The target is a bacterial GIY-YIG domain-containing protein.

Target sequence: MWLVYIVECADKSLYTGVTSDLEKRMAAHAAGKGAKYTKPRRPLILRYTETVASRGDALRREAAIKSLNRSGKLTLIDSYKQQAVSLT

Starting minibinder: SAAYERQQKIRLLYANEEVLIDKYRASGGKADREALLEKLREIGKELGVSPESIERIAKMFEEALQ

Computed backbone of the complex, before any changes:
Amino acid sequence: MWLVYIVECADKSLYTGVTSDLEKRMAAHAAGKGAKYTKPRRPLILRYTETVASRGDALRREAAIKSLNRSGKLTLIDSYKQQAVSLT
Amino acid sequence: SAAYERQQKIRLLYANEEVLIDKYRASGGKADREALLEKLREIGKELGVSPESIERIAKMFEEALQ
């Protein structure tokens, strides 16, 4: 079980990664052990996740998402927000 | 599987977290921070996320609202 994700950094840049354990990966990022890019750009906000069937599919999807411009990444982020439960 | 279901609950809690963060930002930082934290915890309980995971995610949420 694999996920591709996007985090928003403190400088508003978007970072794409892959993981087999979302909570562990986010905890590592928060502790400054996630990636060189994100360490100086904490705190991070998880903006997008997508479940993929295999590690190979996750790597291909990560590359595809990294190739998107900011507008394309924001479209994915909006689709993810639609999964949120009602706040009323 | 149980691991898959646990991860989907975590994904849904994070999706709600980012919605709450966006509400806070849209308020210009004026929205009640403690009320948003409590709402996140309530959503986590309803989704069946463990108390331990809820508190870890709530801590990260609180830091993102600084």
């Amino acid at each position: 079980m694999w996920l591709v994700y996007i985090v928003e950094c403190a400088d508003k840049s978007l970072y794409t990664g892959v993981t087999s354990d979302l909570e562990k990966r986010m905890a590592a990022h928060a502790a400054g052990k996630g990636a060189k890019y994100t360490k100086p750009r904490r705190p991070l906000i998880l903006r997008y996740t997508e479940t993929v069937a295999s590690r190979g599919d996750a790597l291909r999807r990560e590359a595809a998402i990294k190739s998107l411009n900011r507008s394309g990444k924001l479209t994915l982020i909006d689709s993810y927000k639609q999964q949120a439960v009602s706040l009323t | 599987s149980a691991a898959y279901e646990r991860q989907q609950k975590i994904r849904l809690l994070y999706a709600n977290e980012e919605v709450l963060i966006d509400k806070y930002r849209a308020s210009g930082g004026k929205a009640d921070r403690e009320a948003l934290l409590e709402k996140l915890r309530e959503i986590g309980k309803e989704l069946g996320v463990s108390p331990e995971s809820i508190e870890r995610i709530a801590k990260m949420f609180e830091e993102a609202l600084q």

Nothing here is measured in a lab: every structure and every effect on binding is a model's prediction.

## Round 1: I21V

Problem: The binder's Ile21, in helix 1, rests against the target's Ile45. Does I21V compromise predicted binding?

Solution: No, it roughly matches the starting design, which remains the parent for the next change. The shorter valine only grazes Ile45, suggesting that a snug fit here is not essential.

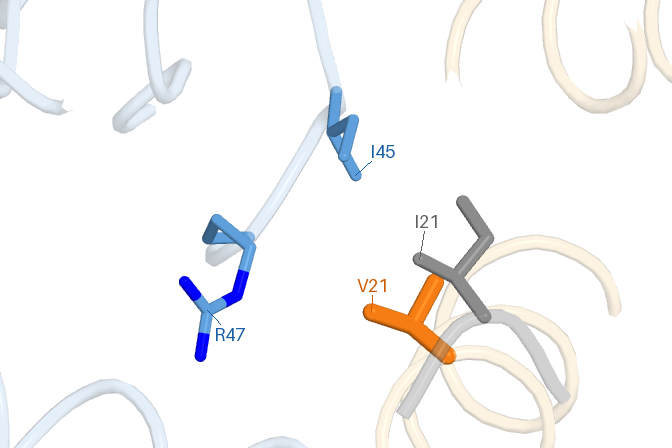
I21V near target Ile45 and Arg47, with the old side chain gray, the new one orange and target residues blue. The close-ups each come from a single predicted structure, whose polar contacts are dashed; some don't hold up in repeat predictions, and the text doesn't count them.

## Round 2: R33P and A64N

Problem: Binder Arg33, in helix 2, has no lasting target contact, while Ala64, in helix 3, brushes target Pro43 and Ile45. Does the R33P/A64N variant bind less or more avidly?

Solution: More avidly, the model predicts, and it becomes the parent. Pro33 stays off the interface, while Asn64 lies against Pro43 and hydrogen-bonds to the target's Leu44 backbone. That bond is a plausible reason, though neither change is tested alone.

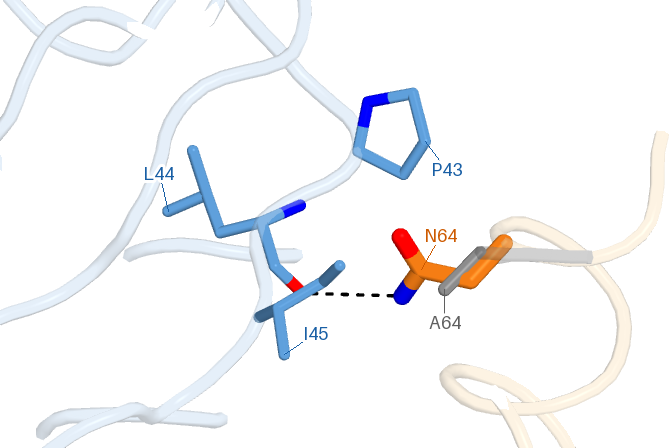
A64N beside target Pro43, Leu44 and Ile45.

## Round 3: Q7K and Y14W

Problem: In binder helix 1, Gln7 touches target Met1 and Leu3 and hydrogen-bonds to the Leu22 backbone. Binder Tyr14 nestles against target Leu22, Met26 and Leu46. Is Q7K/Y14W an upgrade or a downgrade?

Solution: A large predicted downgrade, so the parent stays. The model cannot place this variant reliably. Tryptophan may be too bulky for the hydrophobic patch, or lysine may disrupt glutamine's contacts.

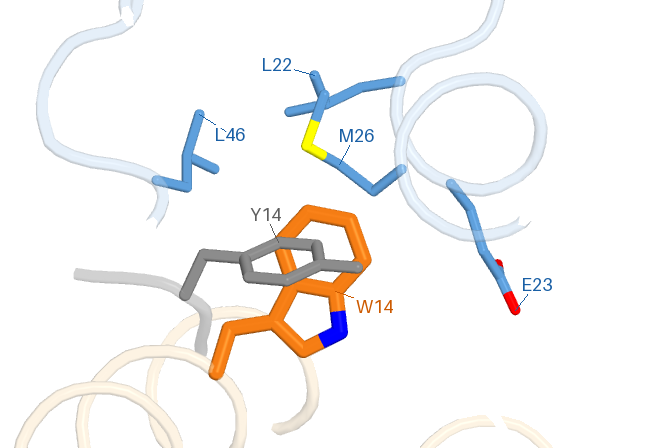
Y14W among target Leu22, Glu23, Met26 and Leu46.

## Round 4: R25K and N64F

Problem: Binder Arg25, in helix 1, forms a salt bridge with target Glu8, close to the positive Lys12 and Arg47. Binder Asn64 holds target Pro43 and the Leu44 backbone. What does R25K/N64F do to predicted affinity?

Solution: It falls, and both changes are dropped. Lys25 loses the bridge but keeps the like-charged neighbors. Phe64 covers target Pro43 and Ile45 without the backbone bond. Either polar loss could matter.

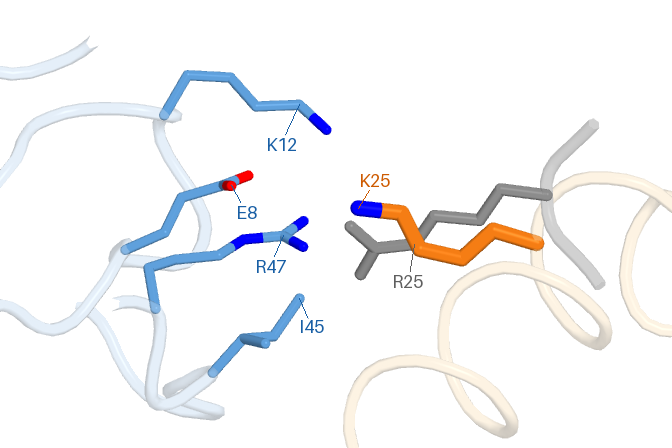
R25K near target Glu8, Lys12 and Arg47.

## Round 5: L12Q and A15E

Problem: In binder helix 1, Leu12 touches target Leu87, and Ala15 meets target Tyr80 and Ala84. Would L12Q/A15E strengthen the grip?

Solution: No, predicted binding stays roughly level, and the parent is kept. Gln12 lets go of the target, while Glu15 trades packing for a hydrogen bond to Tyr80. Gains and losses may cancel.

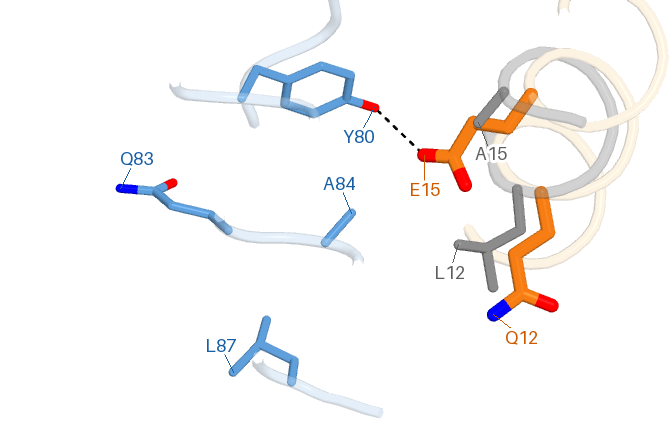
A15E and L12Q near target Tyr80, Ala84 and Leu87.

## Round 6: Y14E and R25G

Problem: Binder Tyr14 covers target Leu22, Met26 and Leu46, and binder Arg25 pairs with target Glu8. Does Y14E/R25G make a weaker binder?

Solution: Yes, far weaker in the prediction, and it is discarded. No dependable bound arrangement emerges. A charge facing a hydrophobic patch is probably costly, while glycine cannot form the bridge and may loosen the helix.

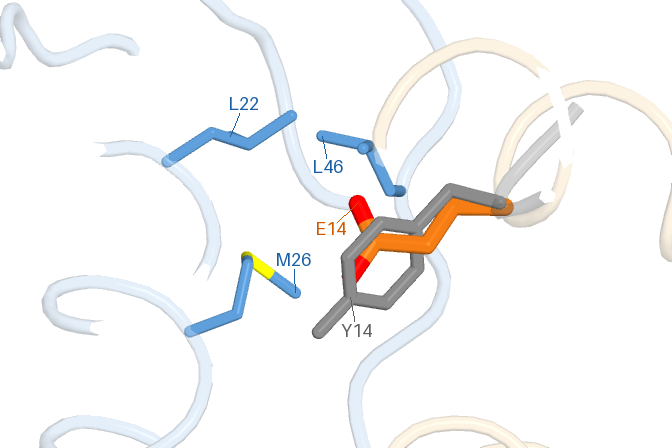
Y14E, overlaid on the parent's pose, with target Leu22, Met26 and Leu46.

## Round 7: Q7E and N64V

Problem: Binder Gln7 and Asn64 hydrogen-bond to the target backbone at Leu22 and Leu44, respectively. Does Q7E/N64V compromise predicted binding?

Solution: Yes, severely, so the parent stands. Glu7 keeps its bond but brings negative charge near target Asp21. Val64 touches target Ile45 and gives up the Leu44 bond. Repulsion and the missing bond may both contribute.

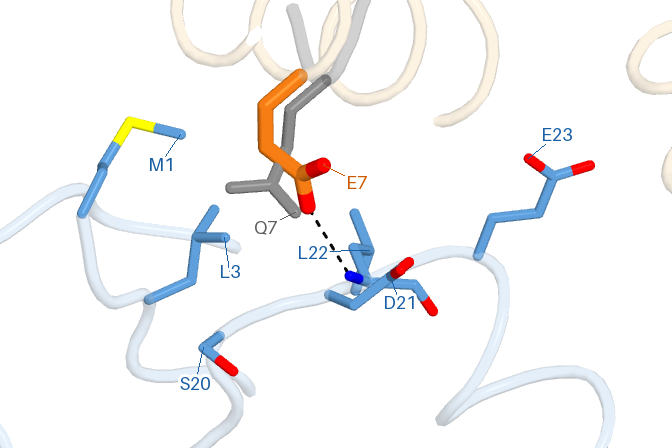
Q7E near target Met1, Leu3, Asp21 and Leu22.

## Round 8: L12K

Problem: Binder Leu12 leans on Leu87, near the target's C-terminus. Does the L12K variant bind less or more avidly?

Solution: More avidly, by prediction, and L12K is carried forward. Lys12 has no persistent target partner, so the contacts don't explain the gain. Lysine may simply suit an exposed position.

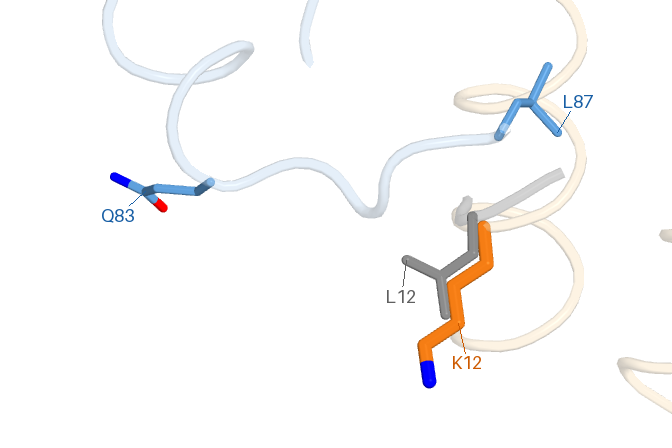
L12K near target Gln83 and Leu87.

## Round 9: Q7V and I10N

Problem: Binder Gln7 bonds to the target's Leu22 backbone, and Ile10, one helical turn along, contacts target Leu22 and Glu23. Is Q7V/I10N an upgrade or a downgrade?

Solution: A steep downgrade in modelled binding, and neither change is kept. Val7 still touches target Met1 and Leu3 but loses the backbone bond. Asn10 hydrogen-bonds to Glu23, which loses its salt bridge with binder Arg6. The new bond apparently cannot repay these losses.

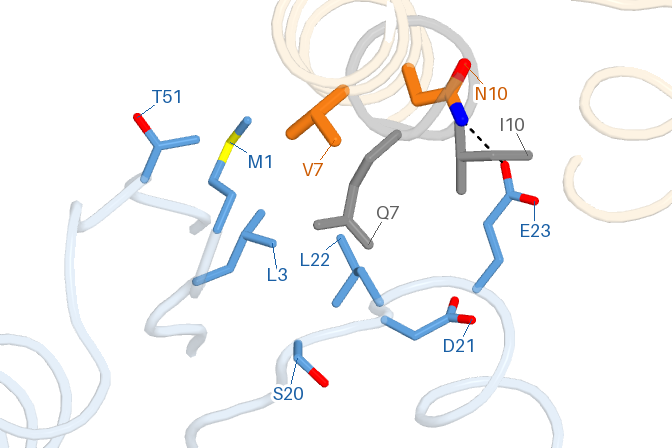
Q7V and I10N near target Met1, Leu3, Leu22 and Glu23.

## Round 10: I10V

Problem: Binder Ile10 spans target Leu22 and Glu23. How does predicted affinity respond to I10V, which removes one carbon?

Solution: It falls, so isoleucine stays. Val10 reaches only Glu23, and binder Arg6 again loses its bridge. The longer side chain may help seat this part of the helix.

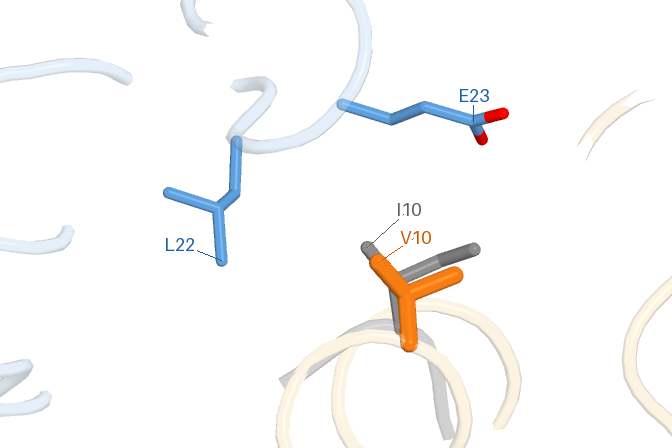
I10V beside target Leu22 and Glu23.

## Round 11: N16F and I21Y

Problem: In binder helix 1, Asn16 touches target Leu87, and Ile21 touches target Ile45. Would N16F/I21Y tighten the grip?

Solution: No, the modelled grip weakens greatly, and the parent remains. Phe16 shifts to target Thr88, while Tyr21 still meets Ile45. The rings may fit awkwardly, but the contacts offer no clear explanation.

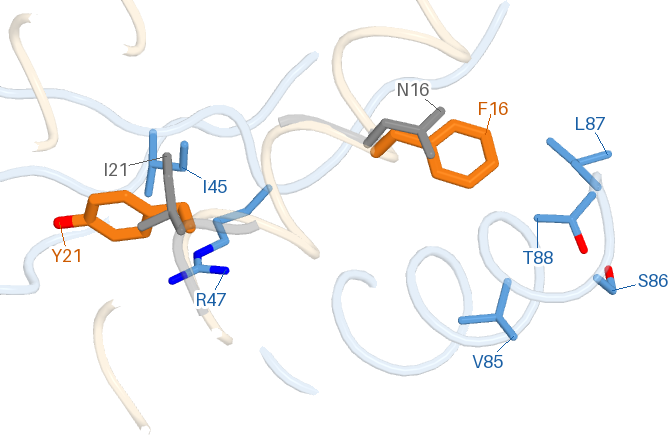
I21Y and N16F near target Ile45, Leu87 and Thr88.

## Round 12: S53F and N64L

Problem: In binder helix 3, Ser53 hydrogen-bonds to target Glu23, and Asn64 to the target's Leu44 backbone. Does S53F/N64L make a weaker binder?

Solution: Yes, it is predicted to be much weaker and is set aside. Phe53 lies against Glu23, and Leu64 against target Pro43 and Ile45. Both hydrogen bonds vanish, and greasy contact seems a poor substitute.

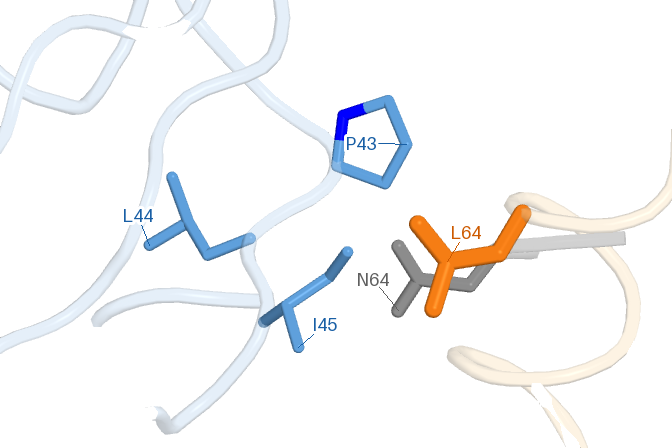
N64L beside target Pro43, Leu44 and Ile45.

## Round 13: R11K and D22E

Problem: In binder helix 1, Arg11 touches target Leu3 and hydrogen-bonds to Thr49 and Thr51. Binder Asp22 forms salt bridges with target Arg47 and Lys81. Does R11K/D22E compromise predicted binding?

Solution: Yes, badly, so the parent stays. Lys11 keeps Leu3 and Thr51 but loses Thr49, and Glu22 loses both bridges. Each change preserves charge, so side-chain geometry probably matters at one or both sites.

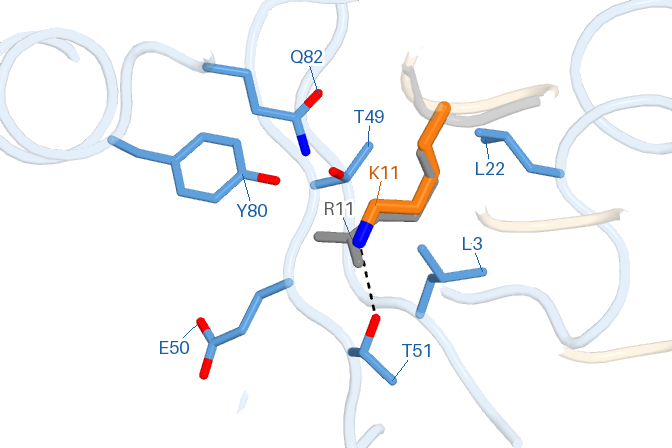
R11K near target Leu3, Thr49 and Thr51.

## Round 14: E18N and M60F

Problem: Binder Glu18, in helix 1, forms salt bridges with target Arg47 and Lys81. Binder Met60, in helix 3, rests on target Met26 and Ala30. Does the E18N/M60F variant bind less or more avidly?

Solution: Less avidly in the model, and it is not kept. Asn18 hydrogen-bonds to target Arg47 and the Leu46 backbone, while Phe60 adds contact with target Leu44. However, binder Gln7 and Arg11 lose their bonds to target Leu22 and Thr51, suggesting an unfavorable shift of helix 1.

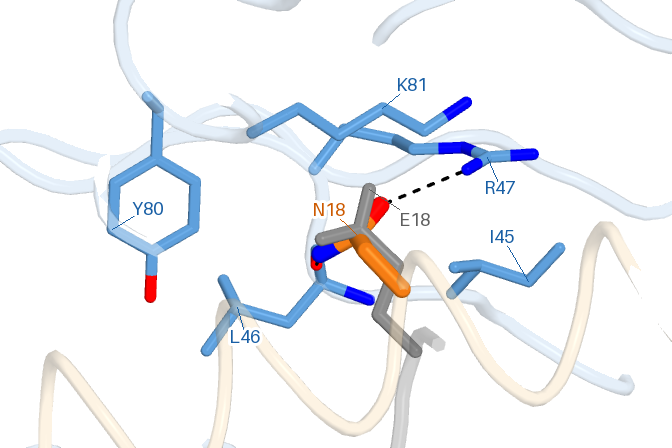
E18N near target Leu46, Arg47 and Lys81.

## Round 15: E18S and M60N

Problem: The parent's Glu18 still pairs with target Arg47 and Lys81, and its Met60 still meets target Met26 and Ala30. Is E18S/M60N an upgrade or a downgrade?

Solution: A predicted upgrade, and the new parent. Ser18 hydrogen-bonds to Arg47, and Asn60 to the target's Leu44 backbone. Binder Ala15, Val19 and Glu63 gain contact with target Ala84, Val85 and Pro43, respectively. The smaller side chains may let the helices settle closer, though their contributions cannot be separated.

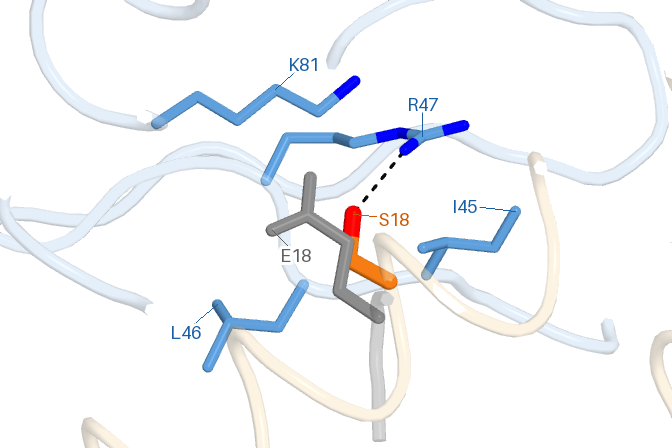
E18S near target Leu46, Arg47 and Lys81.

## Round 16: R11P and L47E

Problem: Binder Arg11 hydrogen-bonds to target Thr49 and Thr51, while binder Leu47, in helix 2, has no regular target contact. What does R11P/L47E do to predicted affinity?

Solution: It falls sharply, and the parent stands. Pro11 contacts target Leu22 and Tyr80 but loses the threonine bonds, and Glu47 stays off the interface. Proline, which can also distort a helix, is the likelier cause.

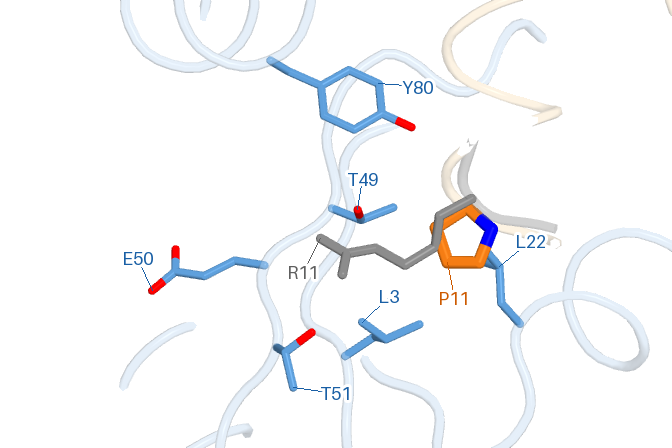
R11P near target Leu22, Thr49, Thr51 and Tyr80.

## What this target wants

The best design comes from round 15. It carries L12K, E18S, R33P, M60N and A64N, and its predicted binding is far better than the starting design's.

Final sequence: SAAYERQQKIRKLYANESVLIDKYRASGGKADPEALLEKLREIGKELGVSPESIERIAKNFEENLQ

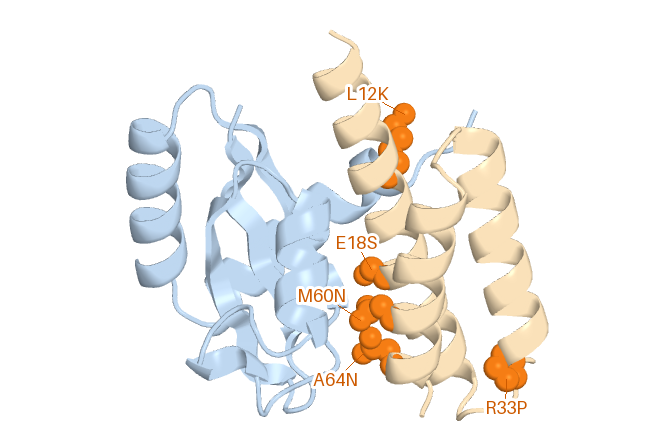
The final complex, with the target pale blue, the binder pale orange and side chains that differ from the start as orange spheres.

The predictions favor an interface carried by binder helix 1. Arg11 bonds to target Thr49 and Thr51, Tyr14 covers target Leu22, Met26 and Leu46, and Asp22 pairs with target Arg47 and Lys81. The binder's Gln7, Ile10 and Arg25 also look worth keeping, although of all these only Ile10 is tested alone.

In binder helix 3, they favor polar side chains: asparagines at 60 and 64 for the target's Leu44 backbone, and Ser53 and Arg56 for target Glu23. Elsewhere on the binder, lysine beats leucine at 12, a small serine works at 18 alongside Asn60, and either isoleucine or valine serves at 21.

Judging mostly from paired changes, the predictions disfavor hydrophobic replacements for binder Asn64, new aromatic bulk at the interface, charges at 7 or 14, and proline or glycine within helix 1. Even swaps that preserve charge deserve caution where a side chain holds several polar contacts at once.